Antibody changes against a putative transcriptional regulator

The starting design is an antibody Fv that sits, through its heavy-chain loops, on helices and loops of a putative transcriptional regulator from Abditibacterium utsteinense. Every structure and binding effect described here is computed, not measured.

Target sequence: MTWMIRTKFEELRLKKLRDVGVTRLPLQQIAKETGLSFTTLQRLSAETNTRVDYATLDVLCRYFDCTVCELLQYVPNNQE

Starting design: VH: QVQLVQSGAEVKKPGASVKVSCETSGYTFTFRRVSWVRQAPGHGLEWMGWIYAGLVKTNYAQKLQGRVTMTTDTSTSTAYMELRSLRSDDTAVYYCARFTRSKTGADYWGQGTLVTVSS VL: DIQMTQSPSSVSASVGDRVTITCRASQGIKDGLAWFQHKPGKAPKLLIYAADNLKSGVPSRFSGSGSGTDFTLTISSLQPEDFATYYCQQYYGTPFTFGQGTRLEIK

A model of the two together, with the target as the first chain:
């Protein structure tokens, strides 16, 4: 069994979208607002990243108004 | 430190407009909503609306729809609230506040701006 | 619109008393409720957010409880500086309505 770290980026994006009352919040807009690269956001959205900089965590936590624990979650594989 | 500093008191005649400014510092202005709240003398707090500078999205209280406009200047991290067609019952202290649903609600407030509407 | 009804409208109490203020929503708001203290000439001050979370720097004699439609602010041992008007606000759905306020007077 493998242990997995989930990035809850999509859950937080949808929450922000609802909070601000828009029907879409595309990654290009998030890149514009945060200064993060589109590629970084694509990987976070698809959960294909294998690492994340502290600077990226900092700006995302400020942007989504969340803690690191709300952004990253340890999910043991054997508990699906 | 998060600060919201509002423009000074105003005296207006009925039918005029007022535009109150709210200069923010100590956080990323475009990441959060700014709410506007007012309190008329002898009355409770009344929510007026919010603006999200990141997408230039607004939400106004229905009672004020058509008379209120909220704008931002992201280069100065400043929110504005304009209330048109003023009536005497618009006399109030007007507050701006930084708002977020996910954590703390309206956690930092401006000092308030007294707007007096009198003949 | 979600109406917020506070009770009582005013209360007189002595220093050291336990004071309880209630707030009822006209529909479910989960934990999307904040409590504010408002003194004349000052901006409102956030005390409690998400129904029961104490804002940093607020004295521990303040506490909040409730979820859904019924909410309570409690001051466990009233101090002279607690003389103020208290408001609940729901932020579950726009418009983000306030209760009508509860004026707390010290005997």

HC and LC mark heavy- and light-chain residues, numbered sequentially along each chain; residues without a prefix belong to the target.

In CDR-H1, HC F31 nestles among E33, T34, V59, R62 and Y63, while HC T28 hydrogen-bonds to R62. In CDR-H2, HC W50 and HC Y52 cover V20, and HC Y52 hydrogen-bonds to K16 and E33. CDR-H3 gathers around D65, in a target loop, and reaches E70. This design is the first reference, and each new design is built on the current reference and compared with it.

If LC G32W were adopted, would it be worth keeping for binding purposes?

Prediction: No, binding declines. The CDR-L1 glycine has no lasting contact with the target, and tryptophan only grazes R18. HC R32 gains a hydrogen bond to the Y63 backbone and HC W50 meets G21, but HC R101 leaves D19. The bulky ring may disturb its neighbours while adding little itself.

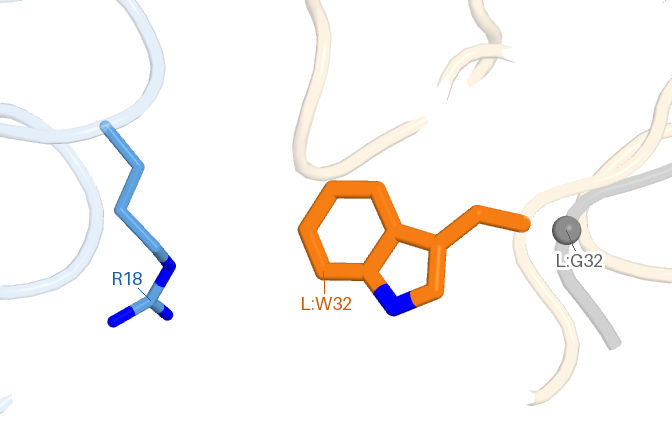
LC G32W near R18, with the old side chain gray, the new one orange and target residues blue. These views use one predicted model apiece and draw its polar contacts as dashes; the discussion ignores those that don't recur across predictions.

Might the variant with HC F31Y and HC L55R be expected to bind more poorly?

Prediction: Yes, poorer binding is expected. Tyrosine keeps phenylalanine's backbone hydrogen bond to K16 but loses E33 and V59, and HC Y52 lets go of K16. In CDR-H2, arginine retains leucine's contacts with V22 and Q29 and adds a hydrogen bond to the R24 backbone. The tyrosine hydroxyl may fit badly near nonpolar V59, though neither change is tested alone.

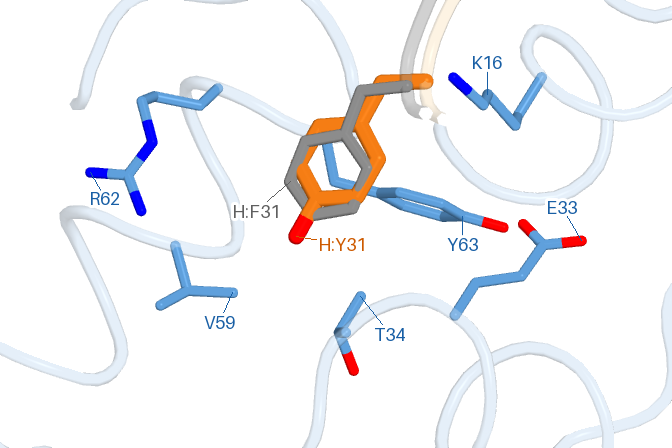
HC F31Y among K16, E33, T34, V59, R62 and Y63.

Briefly: HC T28S, HC F31V, HC Y52M and HC S102T, and binding?

Prediction: Impaired severely. The complex cannot be modelled reliably, so the new contacts are unknown. Serine and threonine keep hydroxyls where the reference bonds to R62 and D65. Removing the aromatic rings that lie against Y63 and V20 is more drastic and is a plausible, unproven cause.

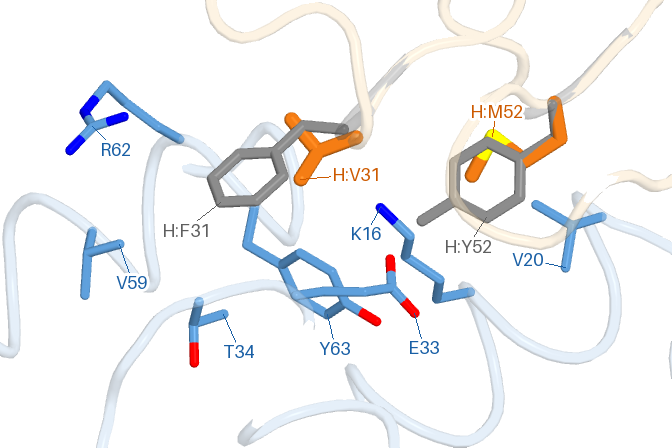
HC F31V and HC Y52M laid onto the reference pose, near K16, V20, E33, V59 and Y63.

Would HC R32H be worth keeping for binding purposes?

Prediction: No, binding declines sharply. The CDR-H1 arginine lies against D65 and forms a salt bridge with it; with histidine, no dependable pose emerges. Histidine is shorter and mostly neutral, so the loss may reflect this reference having no other salt bridge to D65.

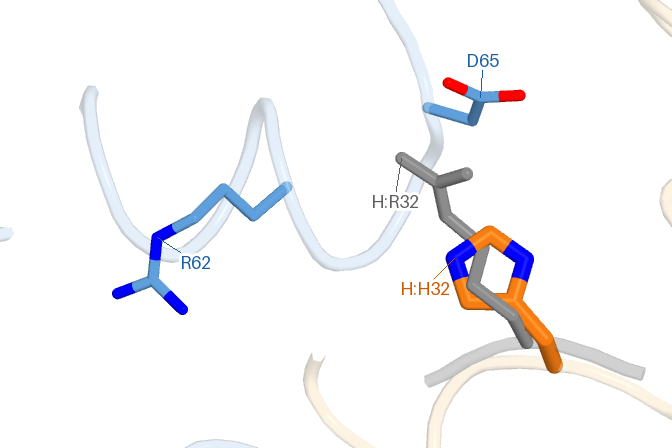
HC R32H beside R62 and D65.

Might the HC R33P variant be expected to bind more poorly?

Prediction: No; it should bind much better. The CDR-H1 arginine rests on D19 and hydrogen-bonds to its backbone, whereas proline only brushes it. HC W50 gains G21 and HC K103 bonds to the D65 backbone, while HC R101 stops resting on D19. These shifts do not readily explain so large a gain; perhaps a shorter, uncharged side chain lets the loops settle. This design becomes the reference.

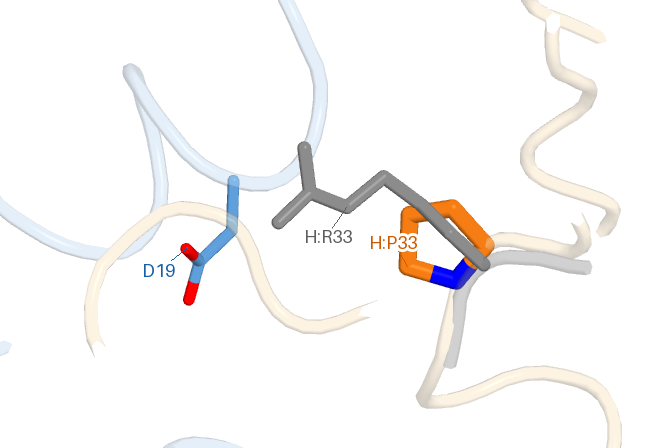
HC R33P beside D19.

Briefly: HC G54N with HC R101Y, and binding?

Prediction: Impaired greatly. In CDR-H2, glycine's backbone hydrogen bond to Q29 gives way to an asparagine bond to E33, and HC Y52 loses its close fit against K16 and E33. In CDR-H3, tyrosine touches R18 and D19 but lacks arginine's hydrogen bonds to them. Crowding around HC Y52 or the missing bonds could be responsible, and new backbone bonds to R62 and G21 do not compensate.

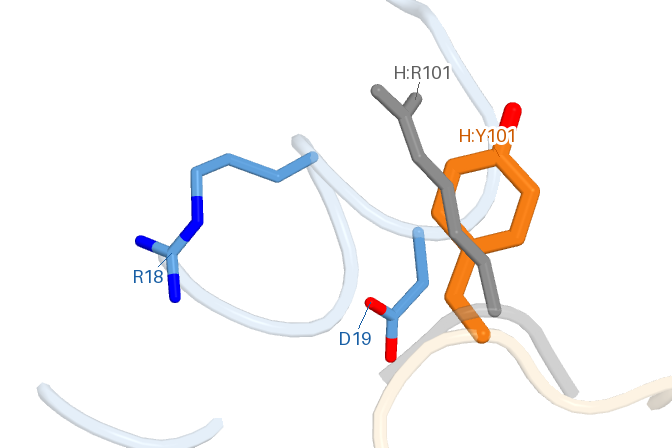
HC R101Y beside R18 and D19.

If HC R32P and HC K57H were adopted, would they be worth keeping?

Prediction: No, binding falls steeply. Proline gives up arginine's salt bridge to D65 and makes no sustained contact. Histidine, in CDR-H2, keeps lysine's contact with V22 and adds a hydrogen bond to the G21 backbone. Contacts with E33 and V20 also thin out. Losing the bridge, or placing consecutive prolines in CDR-H1, may be the cost.

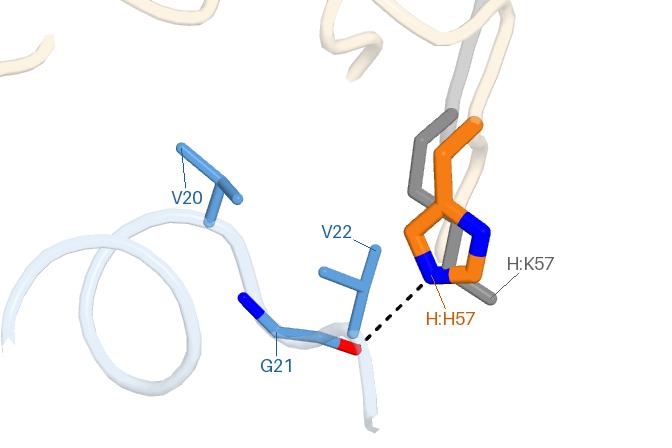
HC K57H near V20, G21 and V22.

Might the variant with HC T30L, HC L55M, HC T100R and HC K103R be expected to bind more poorly?

Prediction: No; it should bind better. HC L30 lies against E33, which threonine only skimmed. HC M55 keeps V22 and Q29 but leaves V20. HC R100 turns a simple contact with D65 into a salt bridge. HC R103 preserves lysine's bonds to E70 and the D65 backbone and leans on D65, though it nears positively charged K15. HC R32 adds bonds to the R62 and Y63 backbones.

More positive charge should suit acidic D65, but no single change can take the credit. All four are carried into the new reference.

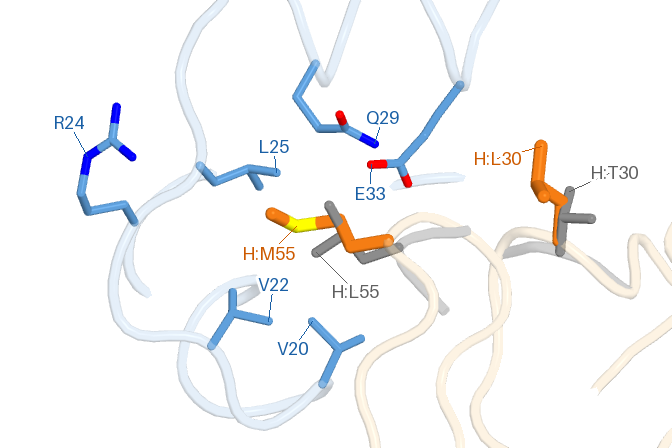
HC L55M and HC T30L near V20, V22, Q29 and E33.

Briefly: HC K57H alone, and binding?

Prediction: Little or no effect. Both side chains touch V22, and histidine swaps lysine's contact with G21 for a hydrogen bond to its backbone, apparently an even trade. This points toward HC R32P as the trouble in the earlier pair, although the reference has since changed. Lysine stays.

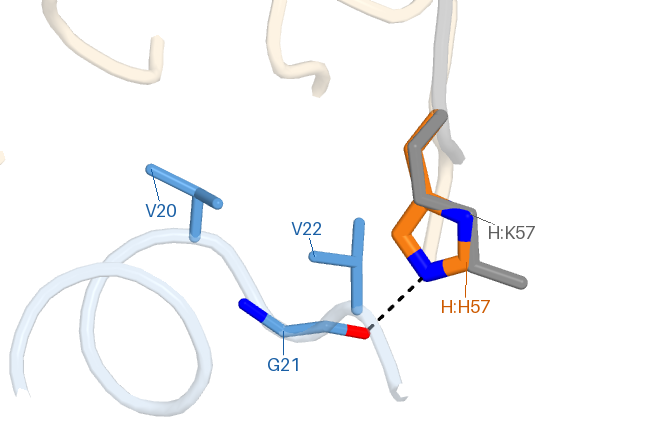
HC K57H beside V20, G21 and V22.

Would HC F31N and HC R103K together be worth keeping for binding purposes?

Prediction: No, binding declines heavily. The model finds no trustworthy placement for this antibody. Lysine at HC 103 reached E70 in earlier references, as arginine does now, so suspicion falls on the small, polar asparagine, which is unlikely to replace a phenyl ring against V59 and Y63.

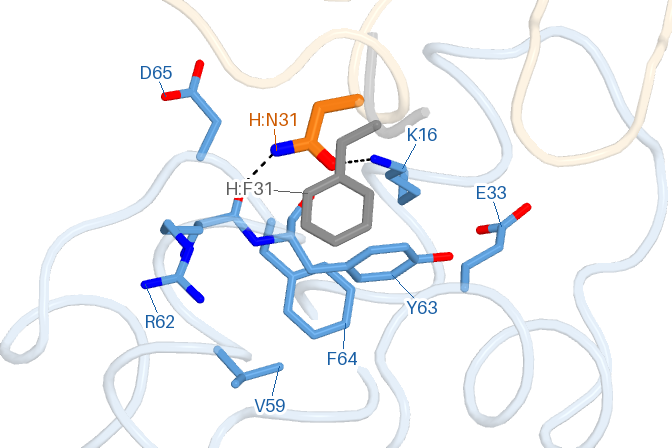
HC F31N near K16, E33, V59, R62 and Y63.

Might the variant with HC F31M and HC Y52R be expected to bind more poorly?

Prediction: Yes, far poorer binding is expected. Its position on the target is uncertain. Methionine is nonpolar but lacks the flat ring that meets V59, R62 and Y63. Arginine puts a positive charge where tyrosine lay against V20 and the positive K16. Either could undo the fit.

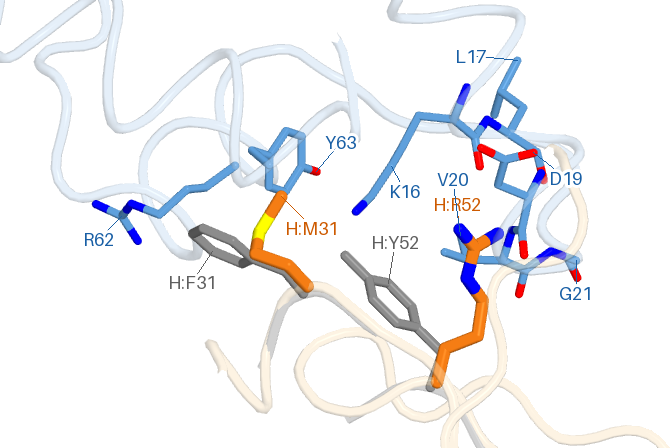
HC F31M and HC Y52R laid onto the reference pose, near K16, V20, R62 and Y63.

Briefly: HC Y52V with HC R100K, and binding?

Prediction: Impaired drastically. Again no reliable complex emerges. Lysine retains the charge that arginine presents to D65, whereas valine cannot hydrogen-bond to E33 and is probably too short to span K16 and V20. Losing the tyrosine seems the likelier cause, but is not isolated.

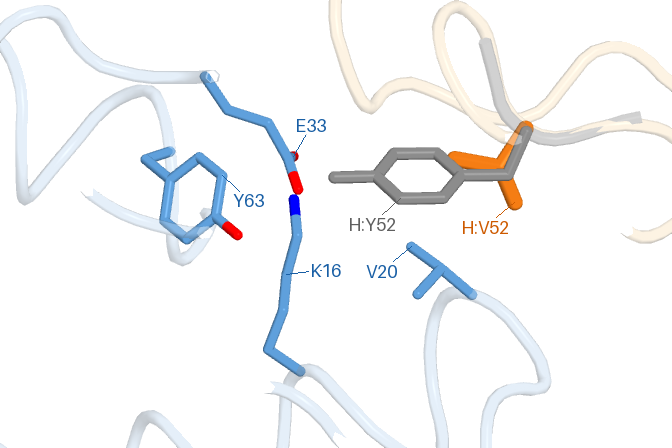
HC Y52V laid onto the reference pose, near K16, V20, E33 and Y63.

If HC P33L and HC V34T were adopted, would they be worth keeping?

Prediction: Yes, binding improves. Leucine rests against V20, as proline does in the reference, and neither side chain at HC 34 engages the target. HC Y52 regains its hydrogen bond to K16 and HC R101 bonds to the D19 backbone, while some contacts with R18, D19 and Y63 fade. Leucine may suit nonpolar V20 better, or threonine may adjust CDR-H1 indirectly. Both enter the new reference.

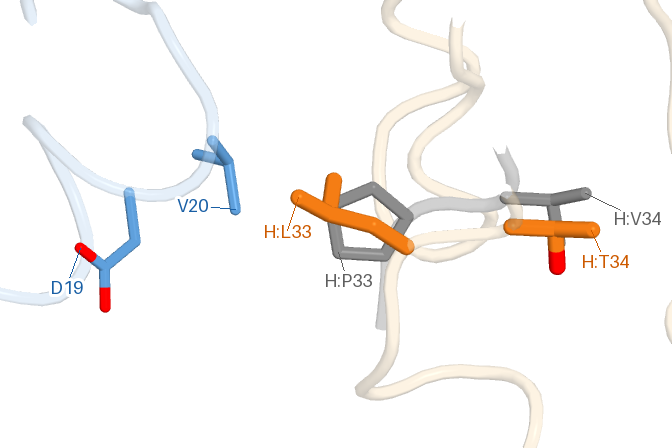
HC P33L and HC V34T, with D19 and V20.

Might the variant with HC T28E, HC F31Y, HC M55Y and HC R101A be expected to bind more poorly?

Prediction: Yes, poorer binding is expected. HC E28 upgrades the hydrogen bond with R62 to a salt bridge, and HC Y55 adds L25 and the R24 backbone to methionine's contacts. However, HC Y31 again loses E33 and V59, and HC A101 drops arginine's bonds to the R18 and D19 backbones. These losses may outweigh the gains.

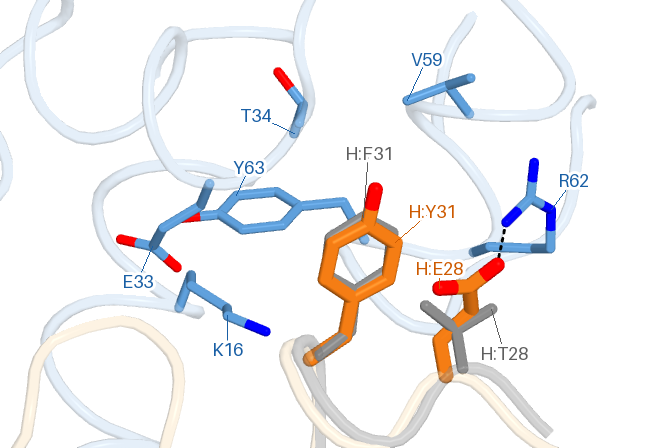
HC F31Y and HC T28E, with K16, E33, T34, V59, R62 and Y63.

Briefly: HC R32V and binding?

Prediction: Essentially no effect. Valine forfeits the D65 salt bridge and the bond to the R62 backbone, making no lasting contact, but also removes a positive charge near K16. Unlike the references that received histidine or proline here, this one has HC R100 paired with D65, which may make HC R32 dispensable. The reference keeps arginine.

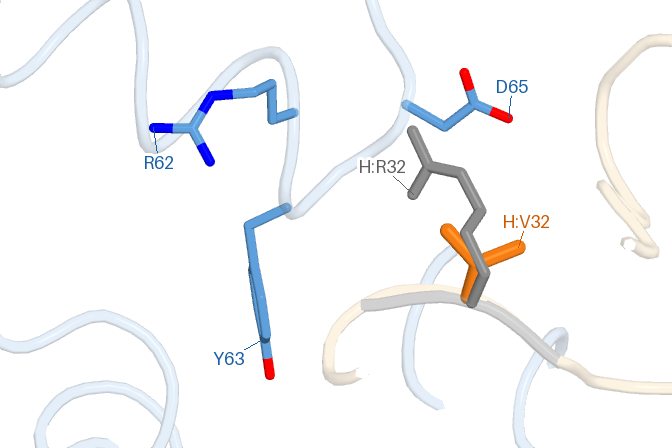
HC R32V near R62, Y63 and D65.

Would HC T28I, HC M55I, HC R100K and HC R101Y together be worth keeping for binding purposes?

Prediction: No, binding declines by a wide margin. HC I28 touches R62 but loses threonine's hydrogen bond, and HC Y101 touches D19 without arginine's bonds to the R18 and D19 backbones. HC I55 preserves the V22 and Q29 contacts, and HC K100 still pairs with D65. The missing hydrogen bonds are plausible causes, though the changes cannot be separated.

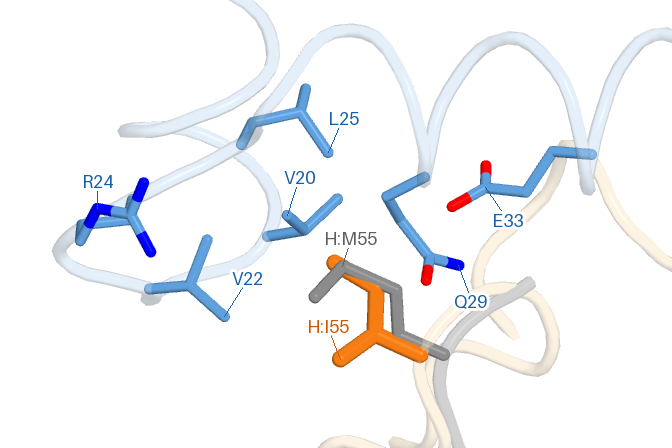
HC M55I near V20, V22, L25 and Q29.

The best design overall carries HC T30L, HC R33L, HC V34T, HC L55M, HC T100R and HC K103R. Its interface is modelled with confidence, and it is predicted to bind far better than the start.

Final design: VH: QVQLVQSGAEVKKPGASVKVSCETSGYTFLFRLTSWVRQAPGHGLEWMGWIYAGMVKTNYAQKLQGRVTMTTDTSTSTAYMELRSLRSDDTAVYYCARFRRSRTGADYWGQGTLVTVSS VL: DIQMTQSPSSVSASVGDRVTITCRASQGIKDGLAWFQHKPGKAPKLLIYAADNLKSGVPSRFSGSGSGTDFTLTISSLQPEDFATYYCQQYYGTPFTFGQGTRLEIK

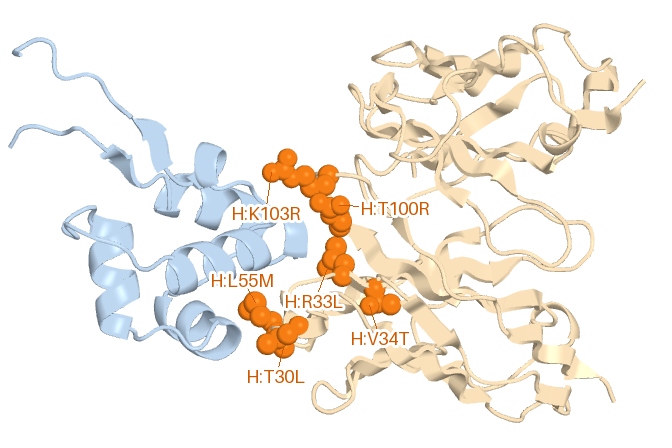
The whole final complex, with the target pale blue, the binder pale orange and side chains that differ from the start as orange spheres.

Against this target, the predictions favor phenylalanine at HC 31, against V59 and Y63, and tyrosine at HC 52, covering V20 and bonding to K16 and E33. Every design replacing either fares worse, though always with other changes present. They favor nonpolar proline or leucine over arginine at HC 33, beside D19 and V20, and positive side chains at HC 100 and HC 103, facing D65 and E70. Arginine at HC 101 and threonine at HC 28 appear worth keeping for their hydrogen bonds.

HC 57 tolerates histidine, and HC 32 tolerates valine in a design where HC R100 pairs with D65. The predictions discourage histidine or proline at HC 32, tryptophan at LC 32, and trading away the central aromatic contacts for extra ones at the edge.